The target was a DJ-1/PfpI family protein from Thermaceae.

Target sequence: MGVLLTPGFLEAEAALALEVGRLLGWERFTLARGRTSLEGSAGAVWTPRYTFAARPQLDVLVVPGGGNMRKLGRDAAHQAWLAEVWEGLRAALGGANAALFWLEAGYLSSRPAAHPAAHAALRAAALEPVASPYLWQGKLCTTQGYLTLVEALLDWAGFSEEARGHLGLGGRPKAR

Starting minibinder sequence: SIAEALLESAGKDPSFSKDDVNLAKRLYKRLSKINPDAAESIVILLIVILIRENEKEQKKKKKS

In silico complex, binder last:
Amino acid sequence: MGVLLTPGFLEAEAALALEVGRLLGWERFTLARGRTSLEGSAGAVWTPRYTFAARPQLDVLVVPGGGNMRKLGRDAAHQAWLAEVWEGLRAALGGANAALFWLEAGYLSSRPAAHPAAHAALRAAALEPVASPYLWQGKLCTTQGYLTLVEALLDWAGFSEEARGHLGLGGRPKAR
Amino acid sequence: SIAEALLESAGKDPSFSKDDVNLAKRLYKRLSKINPDAAESIVILLIVILIRENEKEQKKKKKS
Repeated sequence: MGVLLTPGFLEAEAALALEVGRLLGWERFTLARGRTSLEGSAGAVWTPRYTFAARPQLDVLVVPGGGNMRKLGRDAAHQAWLAEVWEGLRAALGGANAALFWLEAGYLSSRPAAHPAAHAALRAAALEPVASPYLWQGKLCTTQGYLTLVEALLDWAGFSEEARGHLGLGGRPKAR
Repeated sequence: SIAEALLESAGKDPSFSKDDVNLAKRLYKRLSKINPDAAESIVILLIVILIRENEKEQKKKKKS
């Protein structure tokens, strides 16, 4: 499980994803475009463990929400990287307003779940948010925020006995 | 435990979203079945965020 760090990311969502991954016995790491430390929305300075160019195999991607979701979804380097990794992903999940990242990167095909802070921008794109706590569109899961992100991760892991079997064999999930 | 006490206190306070408190309680039960020690840490973090968001929301209502 890889957690994408971006300028202004929600540290709480990143930390919760990492802690849930640890609880499940998953191999987990942070990654970003480059090796430069990033400041989150709460002022924590995190150094990504890996970069887009130099990373382990990525099968589950978590994108925390943050202050720059739309800008980063439009960013050519993030778009190129997403296109590179997408086919190999088993799941991609977004936090609070990360639906805006998926929207701008071109990965939303229908109405998403999203935090209320994202609703106006989604409506302007004719993508009225759904009331569901989270929603799968293929391998992409949109959520309403930190509580529903944790719920979505647990639900996805709970339906995959192969993922739990891989945790038991090597303490890391591979079949997600 | 600290997580159980915080969840009980939040459930009695009408200023919190009942849906959010109930979801946090369900998540605590699920996490505890997987790993009780890790569940305590995760749920305390969830509740701290929930309290902070509730305090921010109450301040907005006073200012509006």

All structures and changes in binding described here were computed, and none was measured experimentally.

The first mutant was Ser41Arg/Ile49Asn, in the binder's third helix, where Ser41 had no steady target contact and Ile49 lay against target Ala12 and Tyr146. Predicted affinity decreased. Arg41 formed a salt bridge with target Glu19 but approached target Arg22, while Asn49 kept only Tyr146, and binder Leu23 lost target Glu151. Repulsion between the arginines may have offset the bridge.

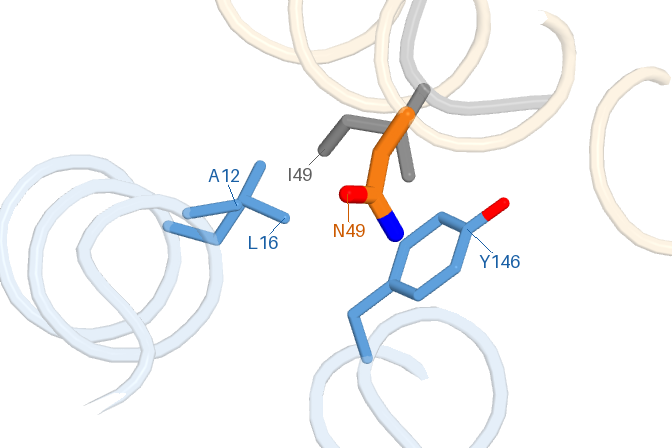
Ile49Asn with target Ala12, Leu16 and Tyr146 (old side chain gray, new orange, target blue). Here and below, any dashes link polar atoms that lie close in one sampled model; the text goes by what most predictions agree on, which may be fewer bonds.

Arg30Ile/Ser41Arg/Ile49Asn combined those changes with replacement of second-helix Arg30, which touched target Leu154 and paired with Asp155. This was also predicted to weaken binding relative to the starting design. Ile30 and binder Ile34 reached target Phe159, but the Asp155 salt bridge was gone and Arg41 still sat near target Arg22, so the new hydrophobic contacts apparently did not compensate.

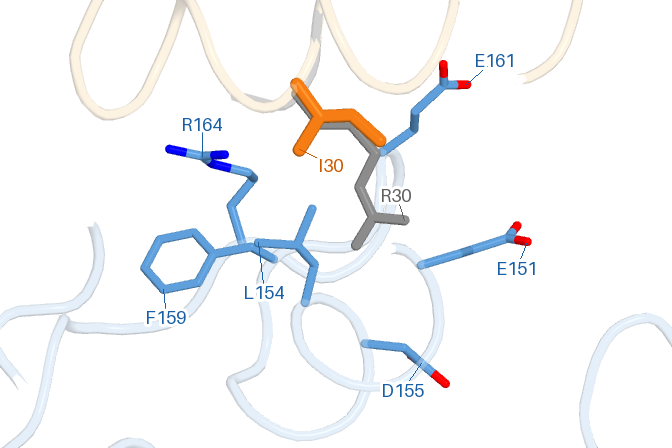
Arg30Ile with target Leu154, Asp155 and Phe159.

Leu31Met/Ala38Leu/Leu50Gly altered Leu31, which met target Leu23 and Leu154; Ala38, beside target Leu23; and Leu50, which made a backbone hydrogen bond to target Tyr146. Predicted affinity decreased sharply, and the binder could not be placed reliably. Leucine may have crowded position 38, or glycine destabilized the third helix.

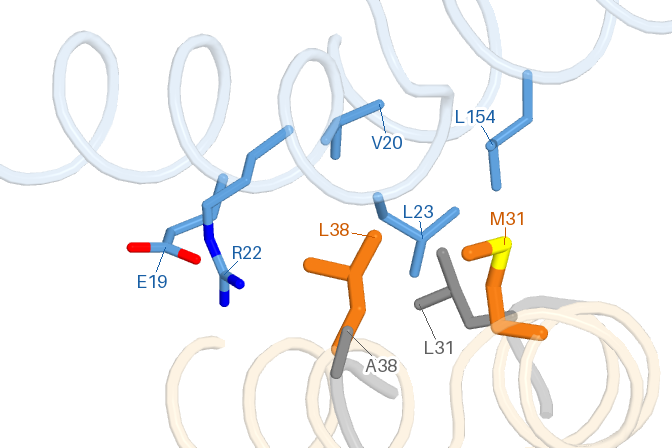
Leu31Met and Ala38Leu near target Leu23 and Leu154, overlaid on the earlier pose.

In Asn22Ala/Lys29Arg/Ser41Arg, none of the replaced residues had a steady target contact. The mutant was predicted to bind more weakly. Ala22 and Arg29 stayed off the interface, while Arg41 lay near target Arg22 without bridging to Glu19, again suggesting charge repulsion.

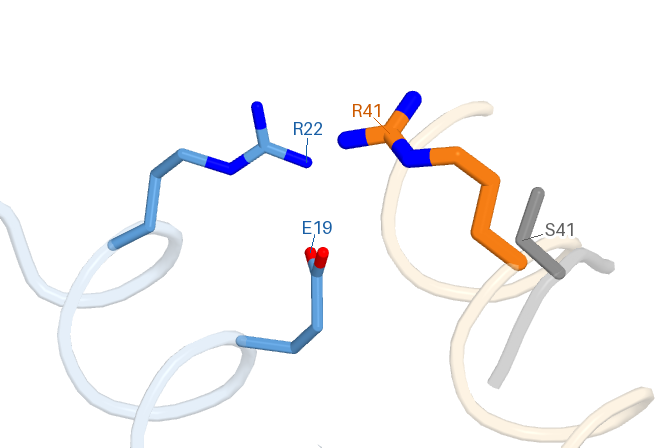
Ser41Arg with target Glu19 and Arg22.

Asn35Met/Ile42Tyr/Ile49Met replaced loop residue Asn35, next to target Leu23; Ile42, which rested on target Glu19, Val20 and Leu23; and Ile49, by target Ala12 and Tyr146. A large decrease in predicted affinity followed, with no dependable binding geometry. Tyrosine may have been too bulky for position 42, although that change was not isolated.

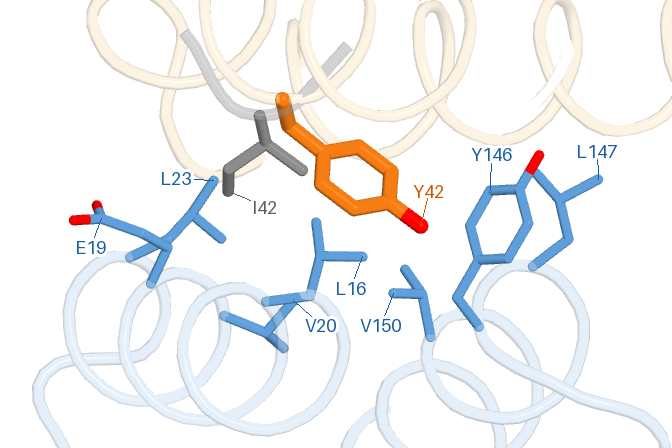
Ile42Tyr near target Glu19, Val20 and Leu23, overlaid on the earlier pose.

Ala24Arg/Asn35Thr/Ile49Tyr changed the same Asn35 and Ile49, together with second-helix Ala24, which grazed target Leu147. Binding was predicted to weaken greatly, and the arrangement of the complex was uncertain. The larger side chains at 24 and 49 may have lacked room.

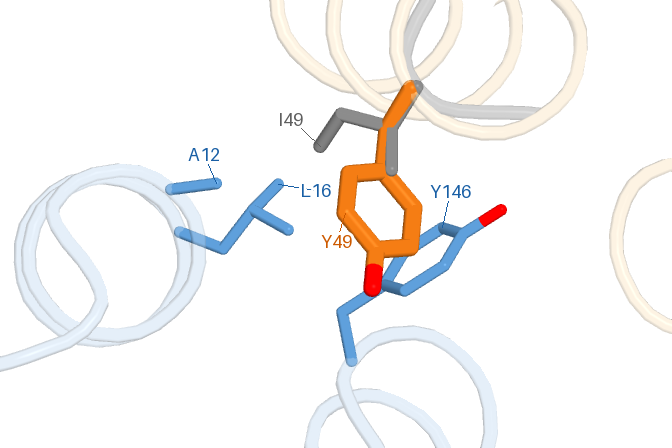
Ile49Tyr near target Ala12, Leu16 and Tyr146, overlaid on the earlier pose.

Asp20Ser/Ile34Val/Leu50Phe involved residues contacting target Leu147, Leu23 and Tyr146, respectively. Predicted affinity decreased markedly, leaving no trustworthy contacts to examine. Shortening the side chains at 20 and 34 could have loosened the second helix's fit, and the ring at 50 could have interfered near target Tyr146.

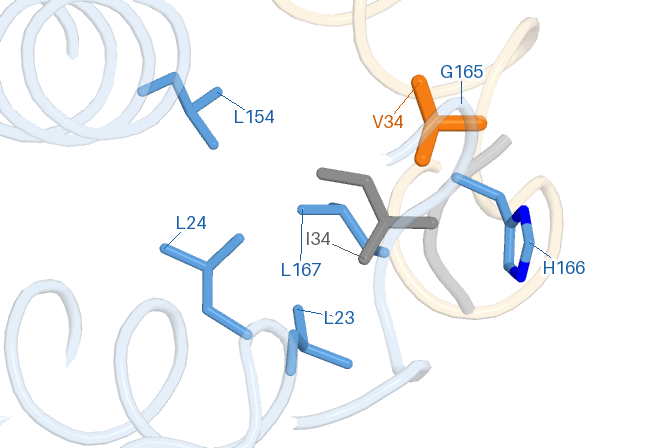
Ile34Val with target Leu23, Leu24 and Leu154.

Leu46Ala/Ile49Val shortened Leu46, which lay among target Leu16, Tyr146 and Leu147, and its helical neighbor Ile49, by target Ala12 and Tyr146. The pair was predicted to weaken binding severely, and no reliable placement emerged. Alanine at 46 probably left too little side chain to cover this hydrophobic patch.

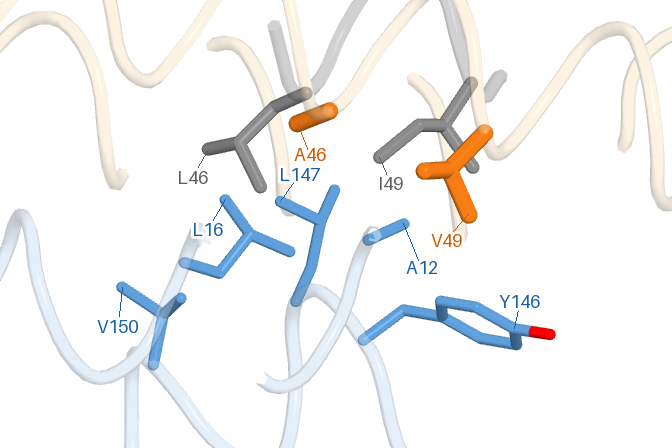
Leu46Ala and Ile49Val with target Ala12, Leu16, Tyr146 and Leu147.

Asp20Ile/Arg30Ile/Ile49Leu replaced Asp20 at target Leu147, Arg30 at target Leu154 and Asp155, and Ile49 at target Ala12 and Tyr146. Predicted affinity decreased steeply, and the binder's position was unresolved. Isoleucine could not preserve the Asp155 salt bridge, a plausible contributor.

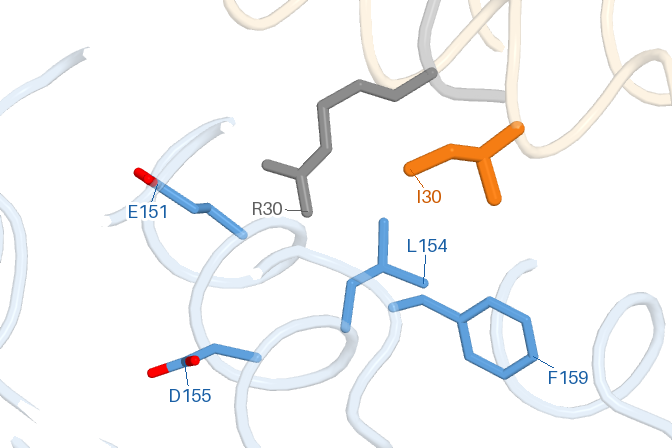
Arg30Ile with target Glu151, Leu154, Asp155 and Phe159.

Lys29Arg/Leu46Ile combined a change away from the interface with one at Leu46, the partner of target Leu16, Tyr146 and Leu147. Predicted affinity increased, and this mutant replaced the starting sequence as the working design. Arg29 made no steady contact, Ile46 retained only target Leu16, and binder Ile34 gained target Phe159. Isoleucine's different branching may have let the helices settle differently, but the contacts did not clearly explain the gain.

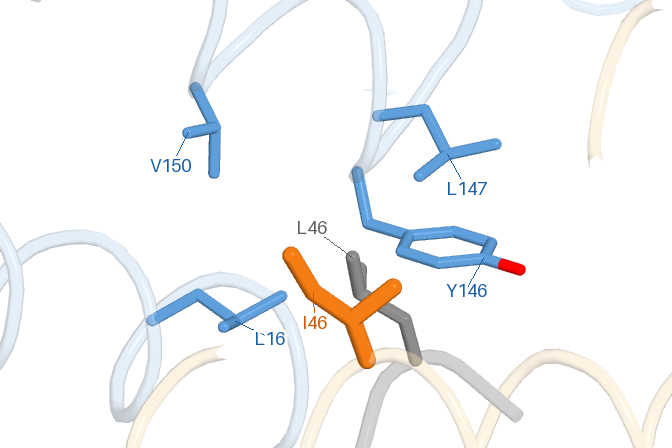
Leu46Ile with target Leu16, Tyr146, Leu147 and Val150.

Glu8Lys/Asp20Ile/Leu23Arg changed first-helix Glu8, which had no steady contact, and second-helix Asp20 and Leu23, both against target Leu147. Relative to the working design, predicted affinity decreased. Arg23 reached target Pro133 and bridged to Glu151, and Ile46 gained target Leu147, but Ile20 only brushed that leucine. Binder Leu27 lost target Glu151, and Ile42 lost target Val20 and Leu23, suggesting that poorer packing outweighed the salt bridge.

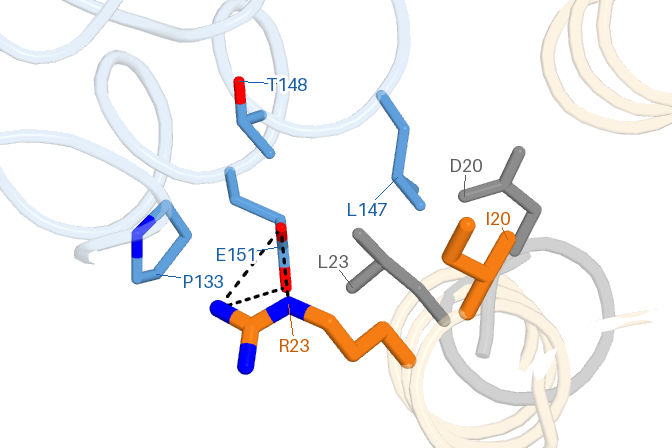
Leu23Arg and Asp20Ile with target Pro133, Leu147 and Glu151.

Leu23Arg/Leu31Met/Asn35Asp replaced binder Leu23 at target Leu147, Leu31 at target Leu23 and Leu154, and Asn35 at target Leu23. It was predicted to strengthen binding and became the working design. Arg23 lay along target Pro133, Leu147 and Glu151, forming a salt bridge with the glutamate. Met31 kept both leucine contacts, Asp35 only skimmed target Leu23, and Ile46 regained target Leu147. Arg30 lost target Leu154, and Leu50 its hydrogen bond. Arginine's long stem and charged tip plausibly suited this partly hydrophobic, partly acidic surface, though the preceding mutant showed that Arg23 did not guarantee a gain.

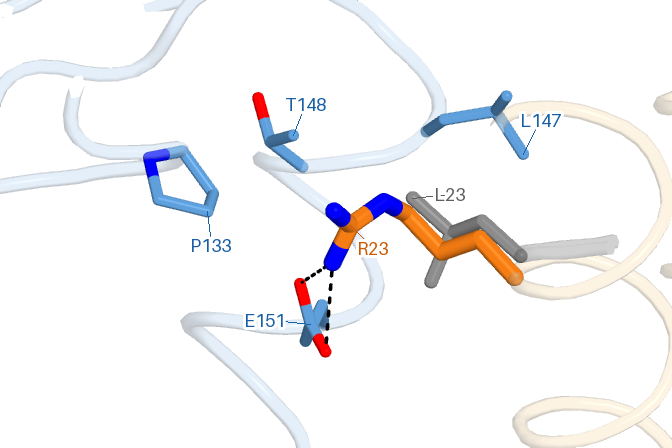
Leu23Arg with target Pro133, Leu147, Thr148 and Glu151.

Ala39Pro/Leu45Phe/Leu50Phe altered the third helix, where Leu45 touched target Leu16, and Ala39 and Leu50 lightly touched target Leu23 and Tyr146, respectively. Predicted affinity decreased greatly, with no credible docking. Proline may have distorted the helix, and the phenylalanines may have crowded its binding face.

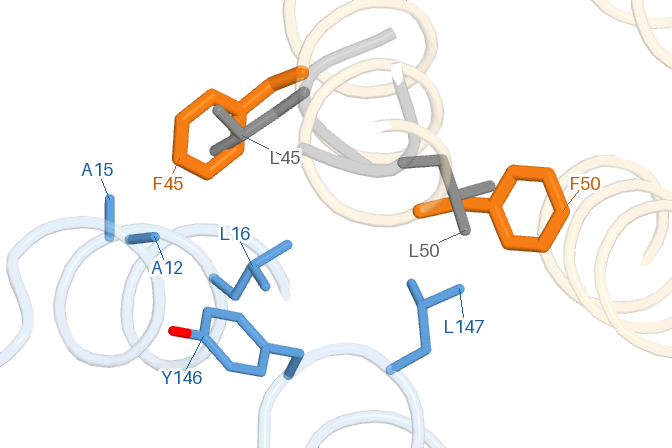
Leu45Phe and Leu50Phe with target Ala15, Leu16 and Tyr146.

Arg23Met/Asp35Tyr exchanged the arginine spanning target Pro133, Leu147 and Glu151 and the loop aspartate near target Leu23. Much weaker binding was predicted, and the complex was poorly defined. Methionine could not pair with target Glu151, but uncharged leucine had been tolerated here, so the bulky Tyr35 may also have mattered.

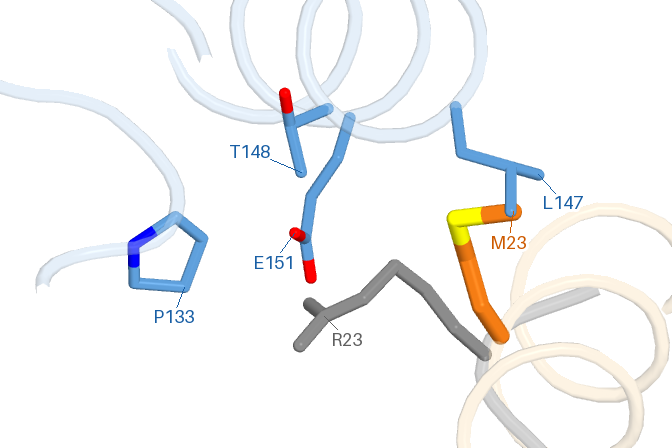
Arg23Met near target Pro133, Leu147 and Glu151, overlaid on the earlier pose.

Asp35Val/Ile42Tyr/Ile49Ala changed Asp35, marginally touching target Leu23; Ile42, against target Glu19, Val20 and Leu23; and Ile49, against target Ala12 and Tyr146. Predicted affinity decreased substantially, and the binder's orientation was uncertain. This agreed with the earlier Tyr42 mutant and again suggested limited space at that position.

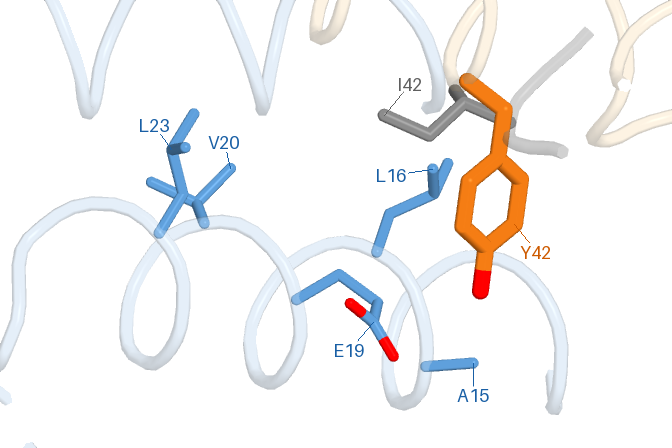
Ile42Tyr with target Leu16, Glu19, Val20 and Leu23.

Ile49Asn/Glu53Asp/Lys56Ala lay along the third helix, where Ile49 touched target Ala12 and Tyr146, Glu53 touched Tyr146, and Lys56 had no steady partner. Predicted affinity increased, and all these changes entered the working design. Asn49 and Leu50 each rested against target Tyr146 and made a backbone hydrogen bond with it, Asp53 also hydrogen-bonded to it, and Ala56 stayed clear. Short polar side chains probably suited this tyrosine's surroundings. Asn49 had earlier accompanied predicted losses, alongside Arg41, so any benefit appeared to depend on context.

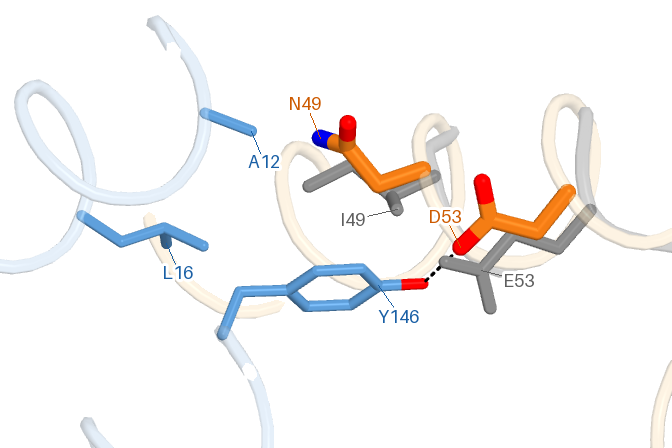
Ile49Asn and Glu53Asp with target Ala12, Leu16 and Tyr146.

Arg23Gln/Ala24Ser/Leu50His replaced Arg23 at target Pro133, Leu147 and Glu151, Ala24 at the edge of target Leu147, and Leu50 at target Tyr146. The combination was predicted to weaken binding considerably and gave no reliable complex. Glutamine lacked the charge to pair with target Glu151, and histidine may have fitted poorly against the tyrosine.

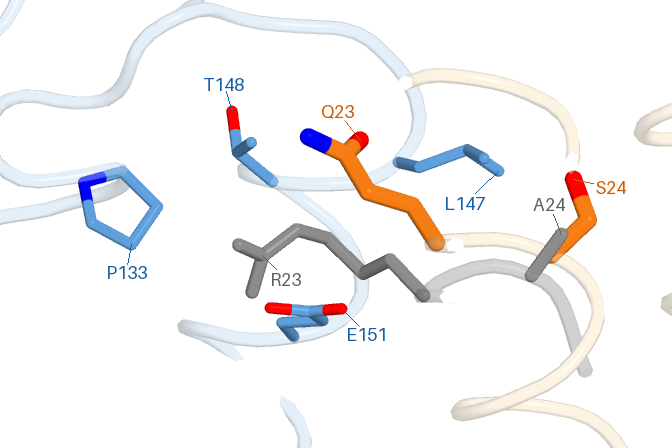
Arg23Gln and Ala24Ser with target Pro133, Leu147 and Glu151.

Met31Arg/Asn49Leu/Leu50Lys changed Met31, against target Leu23 and Leu154, and both residues making backbone hydrogen bonds with target Tyr146. Predicted affinity decreased sharply, and the binding mode could not be established. Placing charges at the hydrophobic positions 31 and 50 was a likely cause.

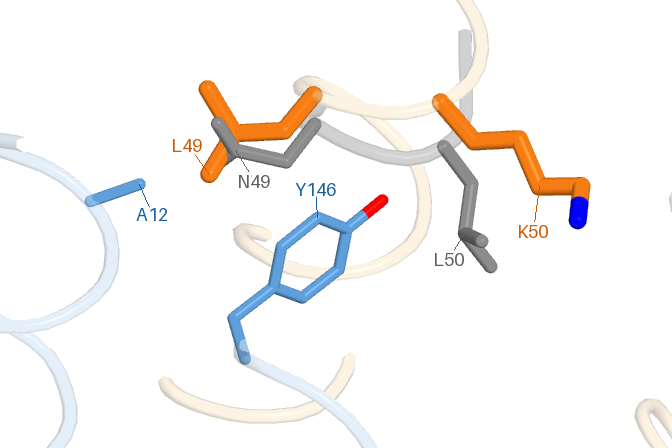
Asn49Leu and Leu50Lys near target Ala12 and Tyr146, overlaid on the earlier pose.

The best design overall carried Leu23Arg/Lys29Arg/Leu31Met/Asn35Asp/Leu46Ile/Ile49Asn/Glu53Asp/Lys56Ala. Its interface was modelled with confidence, and its predicted affinity was far higher than that of the starting design.

Final sequence: SIAEALLESAGKDPSFSKDDVNRAKRLYRRMSKIDPDAAESIVILIIVNLIRDNEAEQKKKKKS

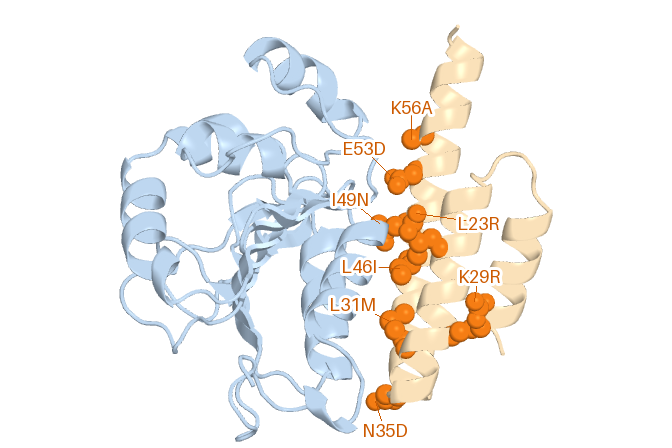
The final complex, with the target pale blue, the binder pale orange and side chains differing from the start as orange spheres.

Overall, the predictions favored medium-sized, nonaromatic hydrophobic side chains at binder positions 27, 31, 34, 42, 45 and 46, covering target Leu16, Val20, Leu23, Leu147, Val150, Leu154 and Phe159, with alanine retained at 38. They favored arginines at 23 and 30 to pair with target Glu151 and Asp155, and retention of Asp20 beside target Leu147. Around target Tyr146, the preferred combination was Asn49, Leu50 and Asp53, which joined packing with hydrogen bonds.

The predictions disfavored mutants with arginine at 41 near target Arg22, aromatic rings at 42, 45, 49 or 50, alanine at 46, positive charge at 31 or 50, or proline or glycine introduced into the third helix. Because every mutant combined several changes, these preferences for individual positions remained inferences.